# Designing a minibinder against the SlyX homolog

The target was the protein SlyX homolog from Gammaproteobacteria.

Target sequence: MTVPSVAGAGSQRGRAYRGRMVLAGGNRYDPPDIDGAPWPETQLDEVVRCMHEEMTPREQAIEARLVELEMRLSFQEQALAELSEALADARMASARNAEVIRHLLDDLGKVRSALYSDPADEPPPPHY

Starting binder sequence: SALGSALRRLIQMYLEARKIVRKSPDDEMKVKYALAVTIRVIKVGKKVYRKAKEEGDEGIAGIAKYLLREAKKLKKKAESLIKKIRRRKRRQ

All structures, and every verdict on whether a replacement strengthened, weakened or preserved binding, were computed rather than measured.

## Helices 1 and 2 and their flanking contacts

The first mutant, R9W/M13S/Y33R, scored far below the starting binder, which remained the working design. On binder helix 1, R9 had rested against target E63, L66 and V67, and M13 against target E70 and M71. On helix 2, Y33 had covered target M71 and F75. The mutant could not be placed reliably, so its contacts were unknown, but losing nonpolar cover around target M71 was a plausible cause.

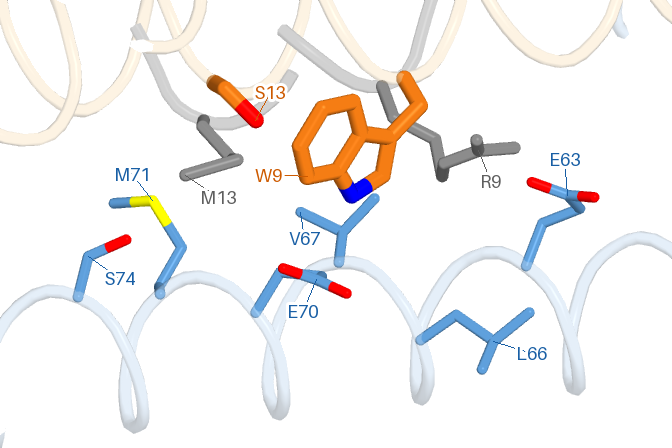
R9W and M13S near target E63, L66, V67, E70, M71 and S74, with old side chains gray, new ones orange and target residues blue. Each close-up shows one of several predicted models, with close polar atoms joined by dashes; the description keeps to bonds found in a majority of the models.

With M13W/E16V/A36Q, predicted affinity fell steeply, and the mutant was dropped. Binder M13 and E16 had both touched target M71, while the small A36 on helix 2 sat against target F75 and Q78. No dependable binding mode emerged. Tryptophan and glutamine may have needed more room than these sites offered.

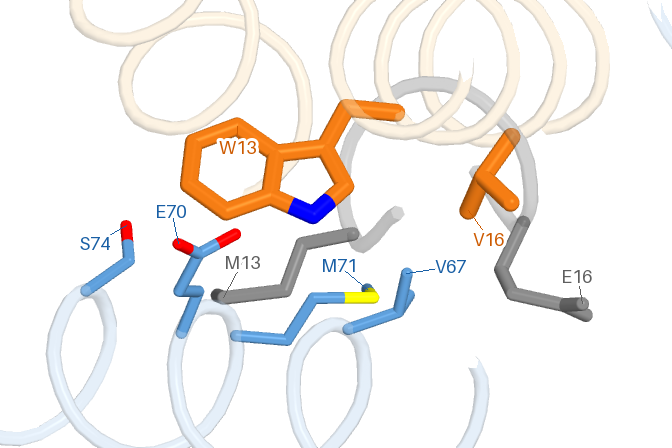
M13W and E16V beside target V67, E70, M71 and S74.

Q12H/R18I/V37W was predicted to be severely damaging and was discarded. Binder Q12 had lain among target V48, H52 and V67, hydrogen bonding to E63. Binder R18 had formed salt bridges with target E41 and D45, and binder V37 had met target M71. The new complex was too uncertain to read, although isoleucine could not have supplied the lost charge, and tryptophan may have crowded the methionine.

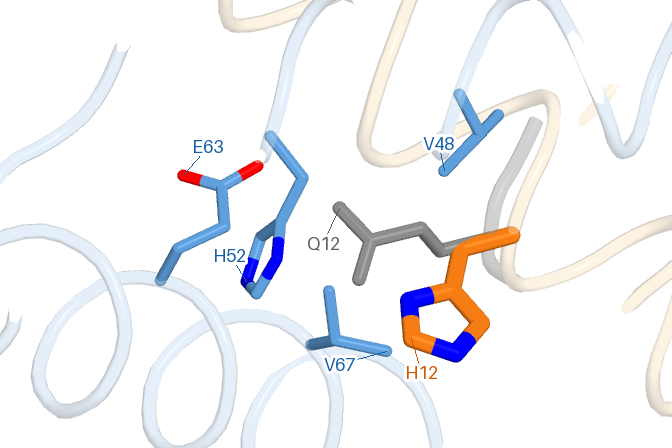
Q12H among target V48, H52, E63 and V67.

The modelled interface deteriorated sharply under E16R/R40A/Y66H, leaving the working design unchanged. Binder E16 had contacted target M71, and R40 on helix 2 had touched target S74 and paired with E77. On helix 3, Y66 had leaned on target W39 and L44 and hydrogen bonded to the P40 backbone. With separate regions altered and no trustworthy pose, the loss could not be assigned to one replacement.

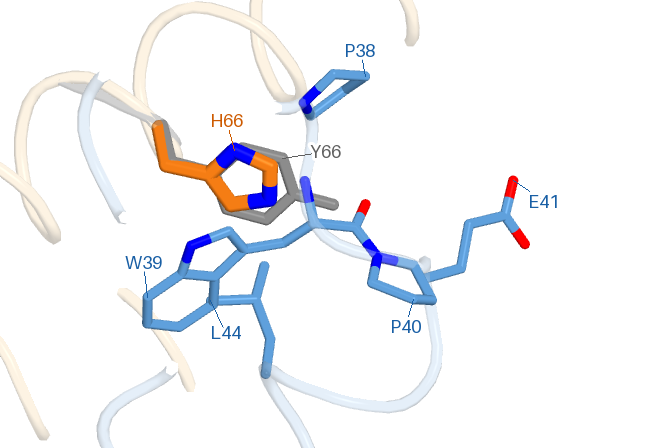
Y66H, with the mutant laid onto the earlier pose, near target P38, W39, P40, E41 and L44.

R18F/K32R/Y33T scored below the working design and was set aside. Binder F18 traded the salt bridges to target E41 and D45 for packing against I34, W39, P40 and E41. On helix 2, R32 preserved the pairing with target E82, but T33 reached only target F75, leaving M71. The binder shifted: its M29 met target F75 in place of A36, and its Y66 lost the backbone hydrogen bond. The new packing apparently did not repay these losses.

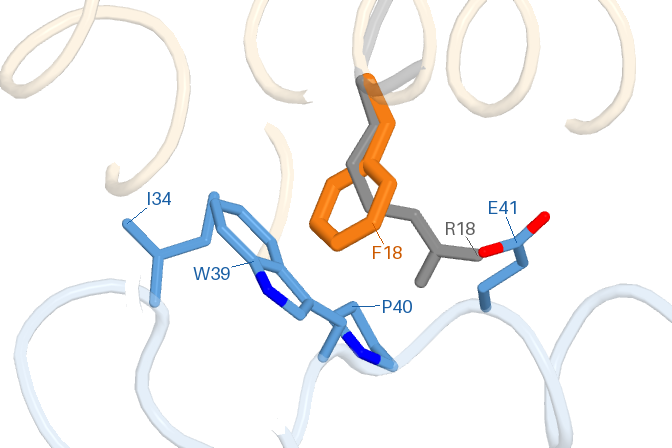
R18F, with the old binder laid onto the new pose, beside target I34, W39, P40 and E41.

Predicted affinity dropped a long way with R9L/R22M/Y66V, which was not kept. The mutant removed binder arginines facing acidic target residues, R9 beside E63 and R22 paired with E41, along with the ring that had lain against target W39 and L44. It had no reliable placement. The result suggested that simply making these positions aliphatic was a poor substitute for charge and shape matching.

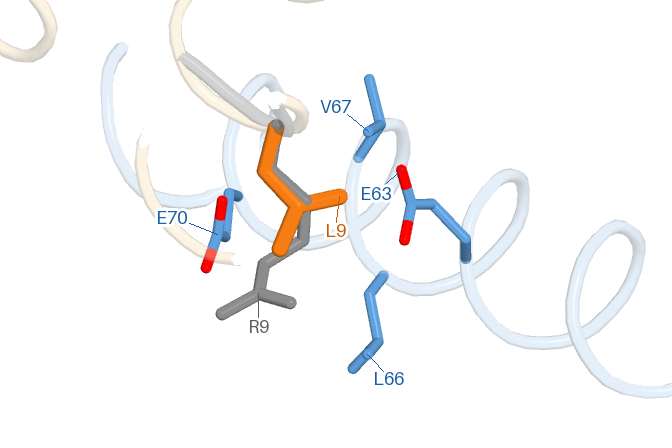
R9L, with the mutant laid onto the earlier pose, near target E63, L66, V67 and E70.

R9M/M13Y/L15W, all on helix 1, was predicted to be very harmful and was rejected. Binder L15 had touched target D45, while R9 and M13 had followed the target helix from E63 to M71. The mutant's position on the target was unresolved. Larger rings may have fitted this stretch poorly, and methionine lacked a polar tip for target E63.

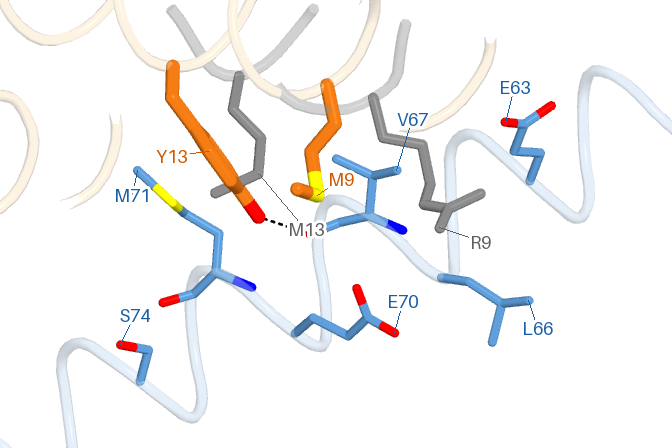
M13Y and R9M along target E63, L66, V67, E70, M71 and S74.

## Helix 3 and the target loop around W39

With G4K/G59M/Y66H, the modelled interface improved, and this mutant became the working design. Neither glycine had made a steady contact. In a shifted pose, K4 near the start of helix 1 lay against target M51 and formed a salt bridge with E54, while M59 on helix 3 reached target R20. Binder H66 retained target W39 and L44 without the old backbone hydrogen bond. The added side chains plausibly helped by widening the interface, though none was tested alone.

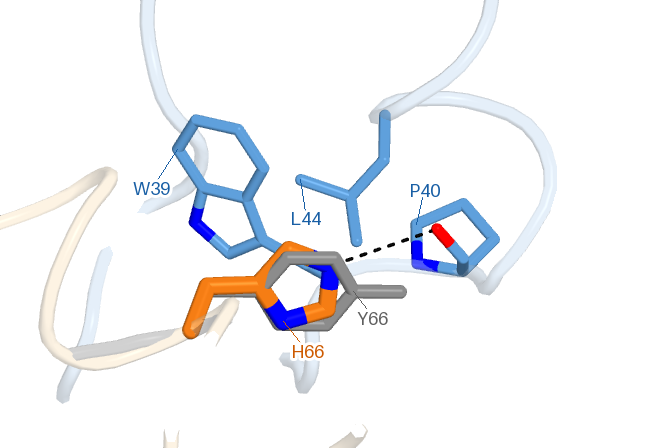
Y66H, with the old binder laid onto the new pose, beside target W39, P40 and L44.

I11M/Q12N/H66W scored below the new working design and went no further. Binder M11 spread from target L44 and V48 onto V47 and M51, and W66 kept the histidine's partners. The shorter binder N12, however, touched only target V67, giving up V48, H52 and the hydrogen bond to E63. Binder I63 and E70 also lost target V47 and L44, respectively. These losses may have outweighed the extra packing along helix 1.

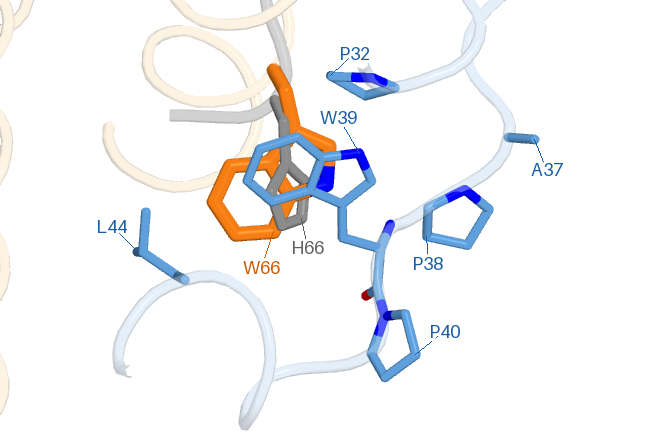
H66W near target P32, A37, P38, W39, P40 and L44.

Predicted affinity rose with L15I/G62M/E70H, and all three replacements were carried forward. Binder I15 still touched target D45. On helix 3, M62 reached target Y29, I34 and W39, where glycine had held nothing. Binder E70 had placed a negative charge near target E41, whereas H70 lay against E41 and L44 and hydrogen bonded to the target W39 backbone. Binder L67 met target L44 as H66 left it. Relief of repulsion and better cover of the nonpolar loop were both likely contributors.

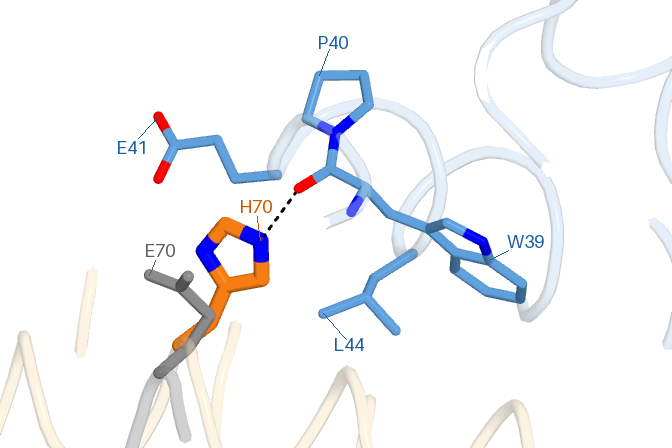
Binder E70H beside target W39, P40, E41 and L44.

S5W/A36S/M62F was predicted to be highly damaging and was abandoned. Binder S5 had only grazed target E63, A36 had sat against target F75 and Q78, and M62 had nestled into the target loop. No credible complex was obtained. A rigid phenylalanine may have suited the loop less than flexible methionine, but either accompanying replacement could have been responsible.

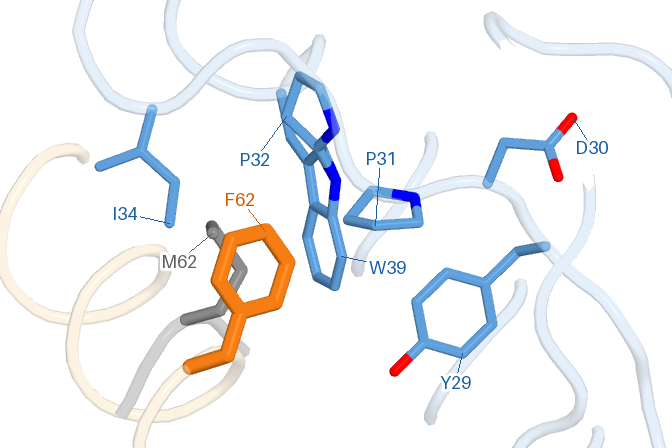
M62F near target Y29, D30, P31, P32, I34 and W39.

## The target's acidic helix and the patch around H52

R40Q/K53A/L67I was predicted to be harmless but no advance, so the working design stood. Binder Q40 gave up the salt bridge to target E77, kept S74 and hydrogen bonded to target E70. Binder position 53 had no steady partner either way, and I67 stayed on target L44. Some contacts of binder R9 and Q12 also lapsed without evident cost. A neutral polar side chain therefore seemed sufficient at position 40.

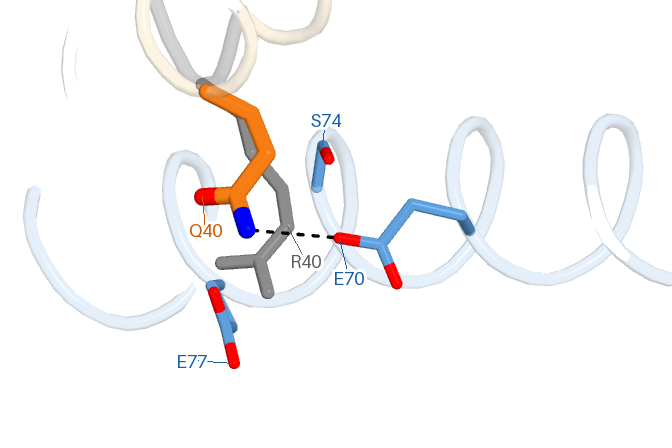
R40Q facing target E70, S74 and E77.

R8Y/Y14W/R69Y scored above the working design and took its place. On helix 1, R8 had touched target M51 and M55 and paired with E63. Y8 surrendered the salt bridge but kept those neighbours, added target V48 and H52, and hydrogen bonded to H52, which binder Q12 released. Binder W14 retained target L44 and exchanged a hydrogen bond to E41 for packing. On helix 3, Y69 settled onto target I34 and P38, where arginine had merely brushed the loop. Binder L7 gained target M51, while I11 lost target L44. Broad aromatic faces appeared to suit these partly nonpolar patches.

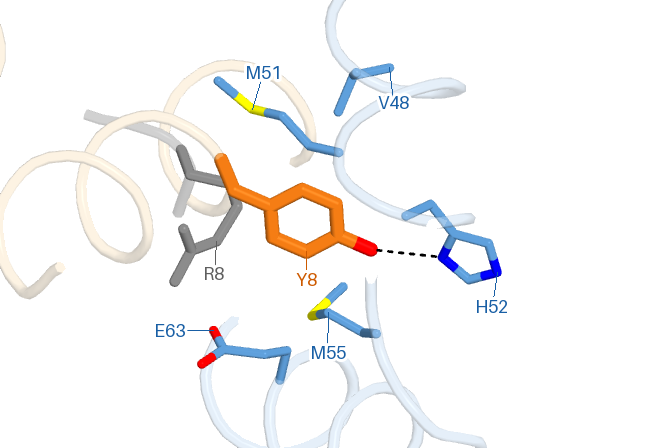
R8Y among target V48, M51, H52, M55 and E63.

Predicted affinity held roughly steady with R18K/R40K/M59W, which was not adopted. Binder K18 paired with target E41 but not D45, and K40 with target E77 but not E70. Binder R22 lost its bridge to target E41. Binder M59 by then had no steady partner, whereas W59 reached target R15. Either the lost salt bridges were dispensable or the new contact offset them.

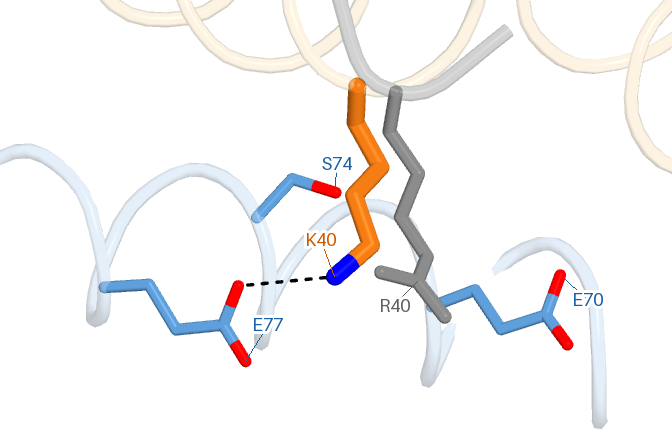
R40K facing target E70, S74 and E77.

The modelled interface deteriorated with Y8R/H66Y/Y69R, and these returns to starting residues were not retained. Binder R8 regained its bridge to target E63 but left V48 and H52, and binder L7 came off target M51. Binder Y66 stayed on the loop without histidine's hydrogen bond to the target W39 backbone, while R69 hardly engaged it. Restored charge pairing seemed unable to compensate.

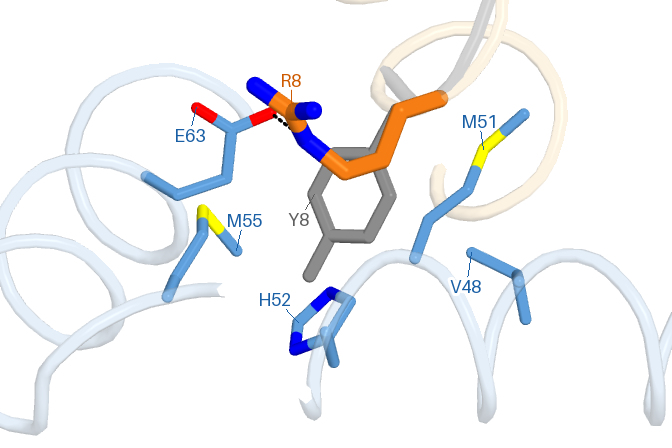
Y8R, with the old binder laid onto the new pose, among target V48, M51, H52, M55 and E63.

R18I/V37L/R40M scored far below the working design and was discarded. Binder R18 had bridged to target E41 and D45, R40 to target E70 and E77, and V37 had touched target M71. The mutant could not be positioned with confidence. Since lysines had been tolerated at 18 and 40, and glutamine at 40, nonpolar groups beside these acids were a possible cause, as was leucine's different shape at 37.

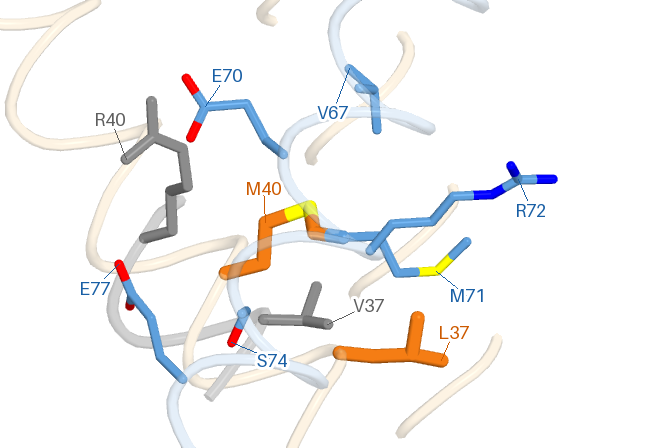
R40M and V37L near target V67, E70, M71, R72, S74 and E77.

R9Q/Y49R/E58P was predicted to be tolerated, with no gain to displace the working design. Binder Q9 replaced the salt bridge to target E63 with a hydrogen bond and still covered L66 and V67. On helix 2, R49 lost tyrosine's contact with target P31 and P32, while binder position 58 remained unengaged. Binder S5 gained a hydrogen bond to target E63, and M59 met target Y29. Reach and polarity seemed to matter more than charge at position 9.

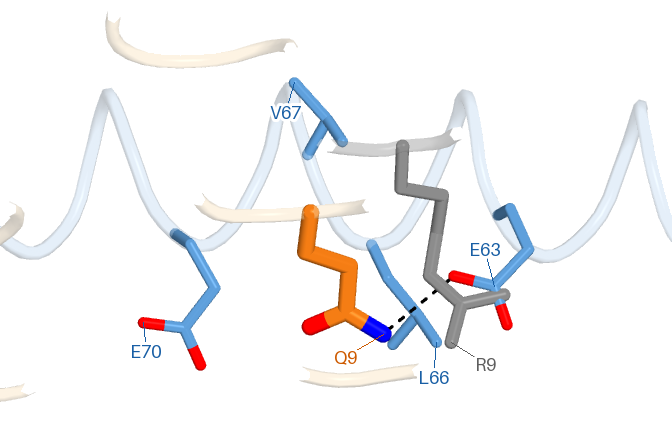
R9Q beside target E63, L66, V67 and E70.

With Y8V/R9N/Y69H, predicted affinity fell sharply, and the working design was kept. Binder V8 held only target M51 and E63. Binder N9 made a backbone hydrogen bond with target E63 but no longer reached L66 or V67. Binder H69 kept target P38 without I34, and L7 lost target M51. Each new side chain was smaller, suggesting a cumulative loss of packing.

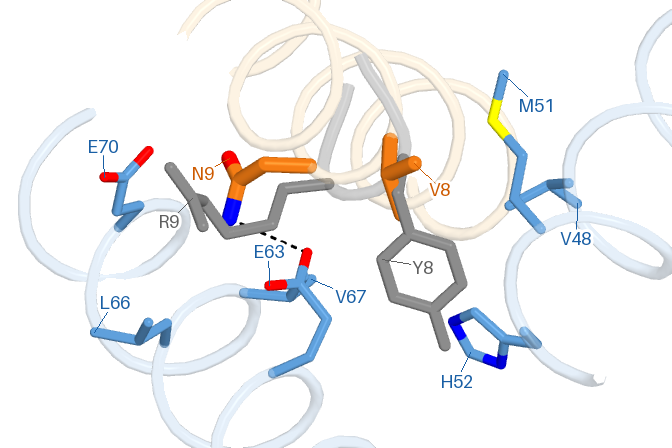
Y8V and R9N near target V48, M51, H52, E63, L66, V67 and E70.

Y8R/E58K/H70E was predicted to be harmful and was not taken up. Binder R8 again left target V48 and H52, and L7 left target M51, although binder Q12 recovered its hydrogen bond to H52. Binder K58 found no steady partner. Binder E70 kept target L44 but lost E41 and the hydrogen bond to the W39 backbone. The result was consistent with a preference for Y8 and H70, without separating their contributions.

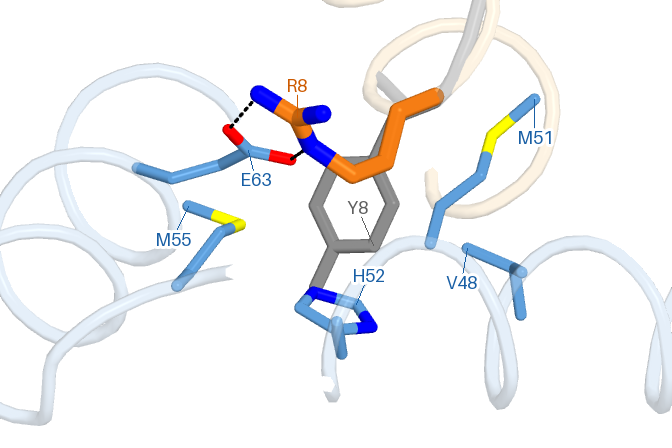
Y8R beside target V48, M51, H52, M55 and E63, with the old binder laid onto the new pose.

## The interface as a whole

The best design carried G4K/R8Y/Y14W/L15I/G59M/G62M/Y66H/R69Y/E70H, and its predicted affinity stood far above that of the start, with a confidently modelled interface.

Final binder sequence: SALKSALYRLIQMWIEARKIVRKSPDDEMKVKYALAVTIRVIKVGKKVYRKAKEEGDEMIAMIAKHLLYHAKKLKKKAESLIKKIRRRKRRQ

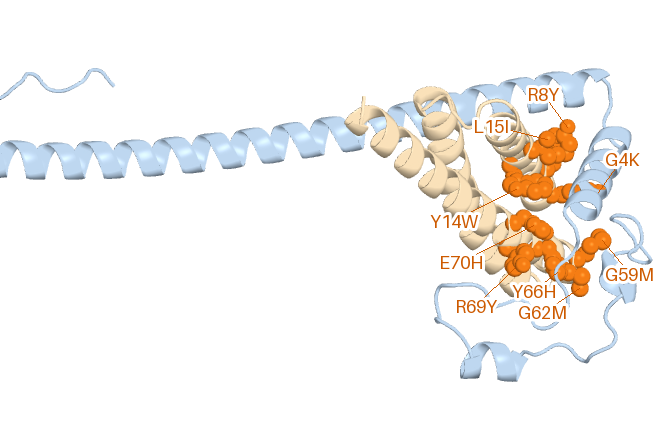
The whole final complex, with the target pale blue, the binder pale orange and side chains that differ from the start as orange spheres.

Because replacements always came in groups, preferences at single positions remained inferences. On binder helix 1, the predictions favored lysine at 4 beside target M51 and E54, tyrosine at 8 across target V48, M51, H52 and M55, and an aromatic ring at 14 against target L44. Arginine or glutamine suited position 9, being polar enough for target E63 and long enough for L66 and V67. Glutamine at 12 and positive charges at 18 and 22, facing the target's E41 and D45 patch, appeared worth keeping.

On helix 2, the better-scoring designs preserved Y33, A36 and V37, which with binder M13 covered target M71 and F75, and kept a long polar or basic residue at 40. On helix 3, the predictions favored M62, H66, Y69 and H70 along the target stretch from I34 to L44, combining nonpolar cover with histidine hydrogen bonds to the target W39 backbone.

The predictions argued against shortening binder residues 8, 9 or 12, putting bulky rings at 13 or 37, placing nonpolar side chains at 9, 18 or 40, and setting an acid at binder position 70 beside target E41.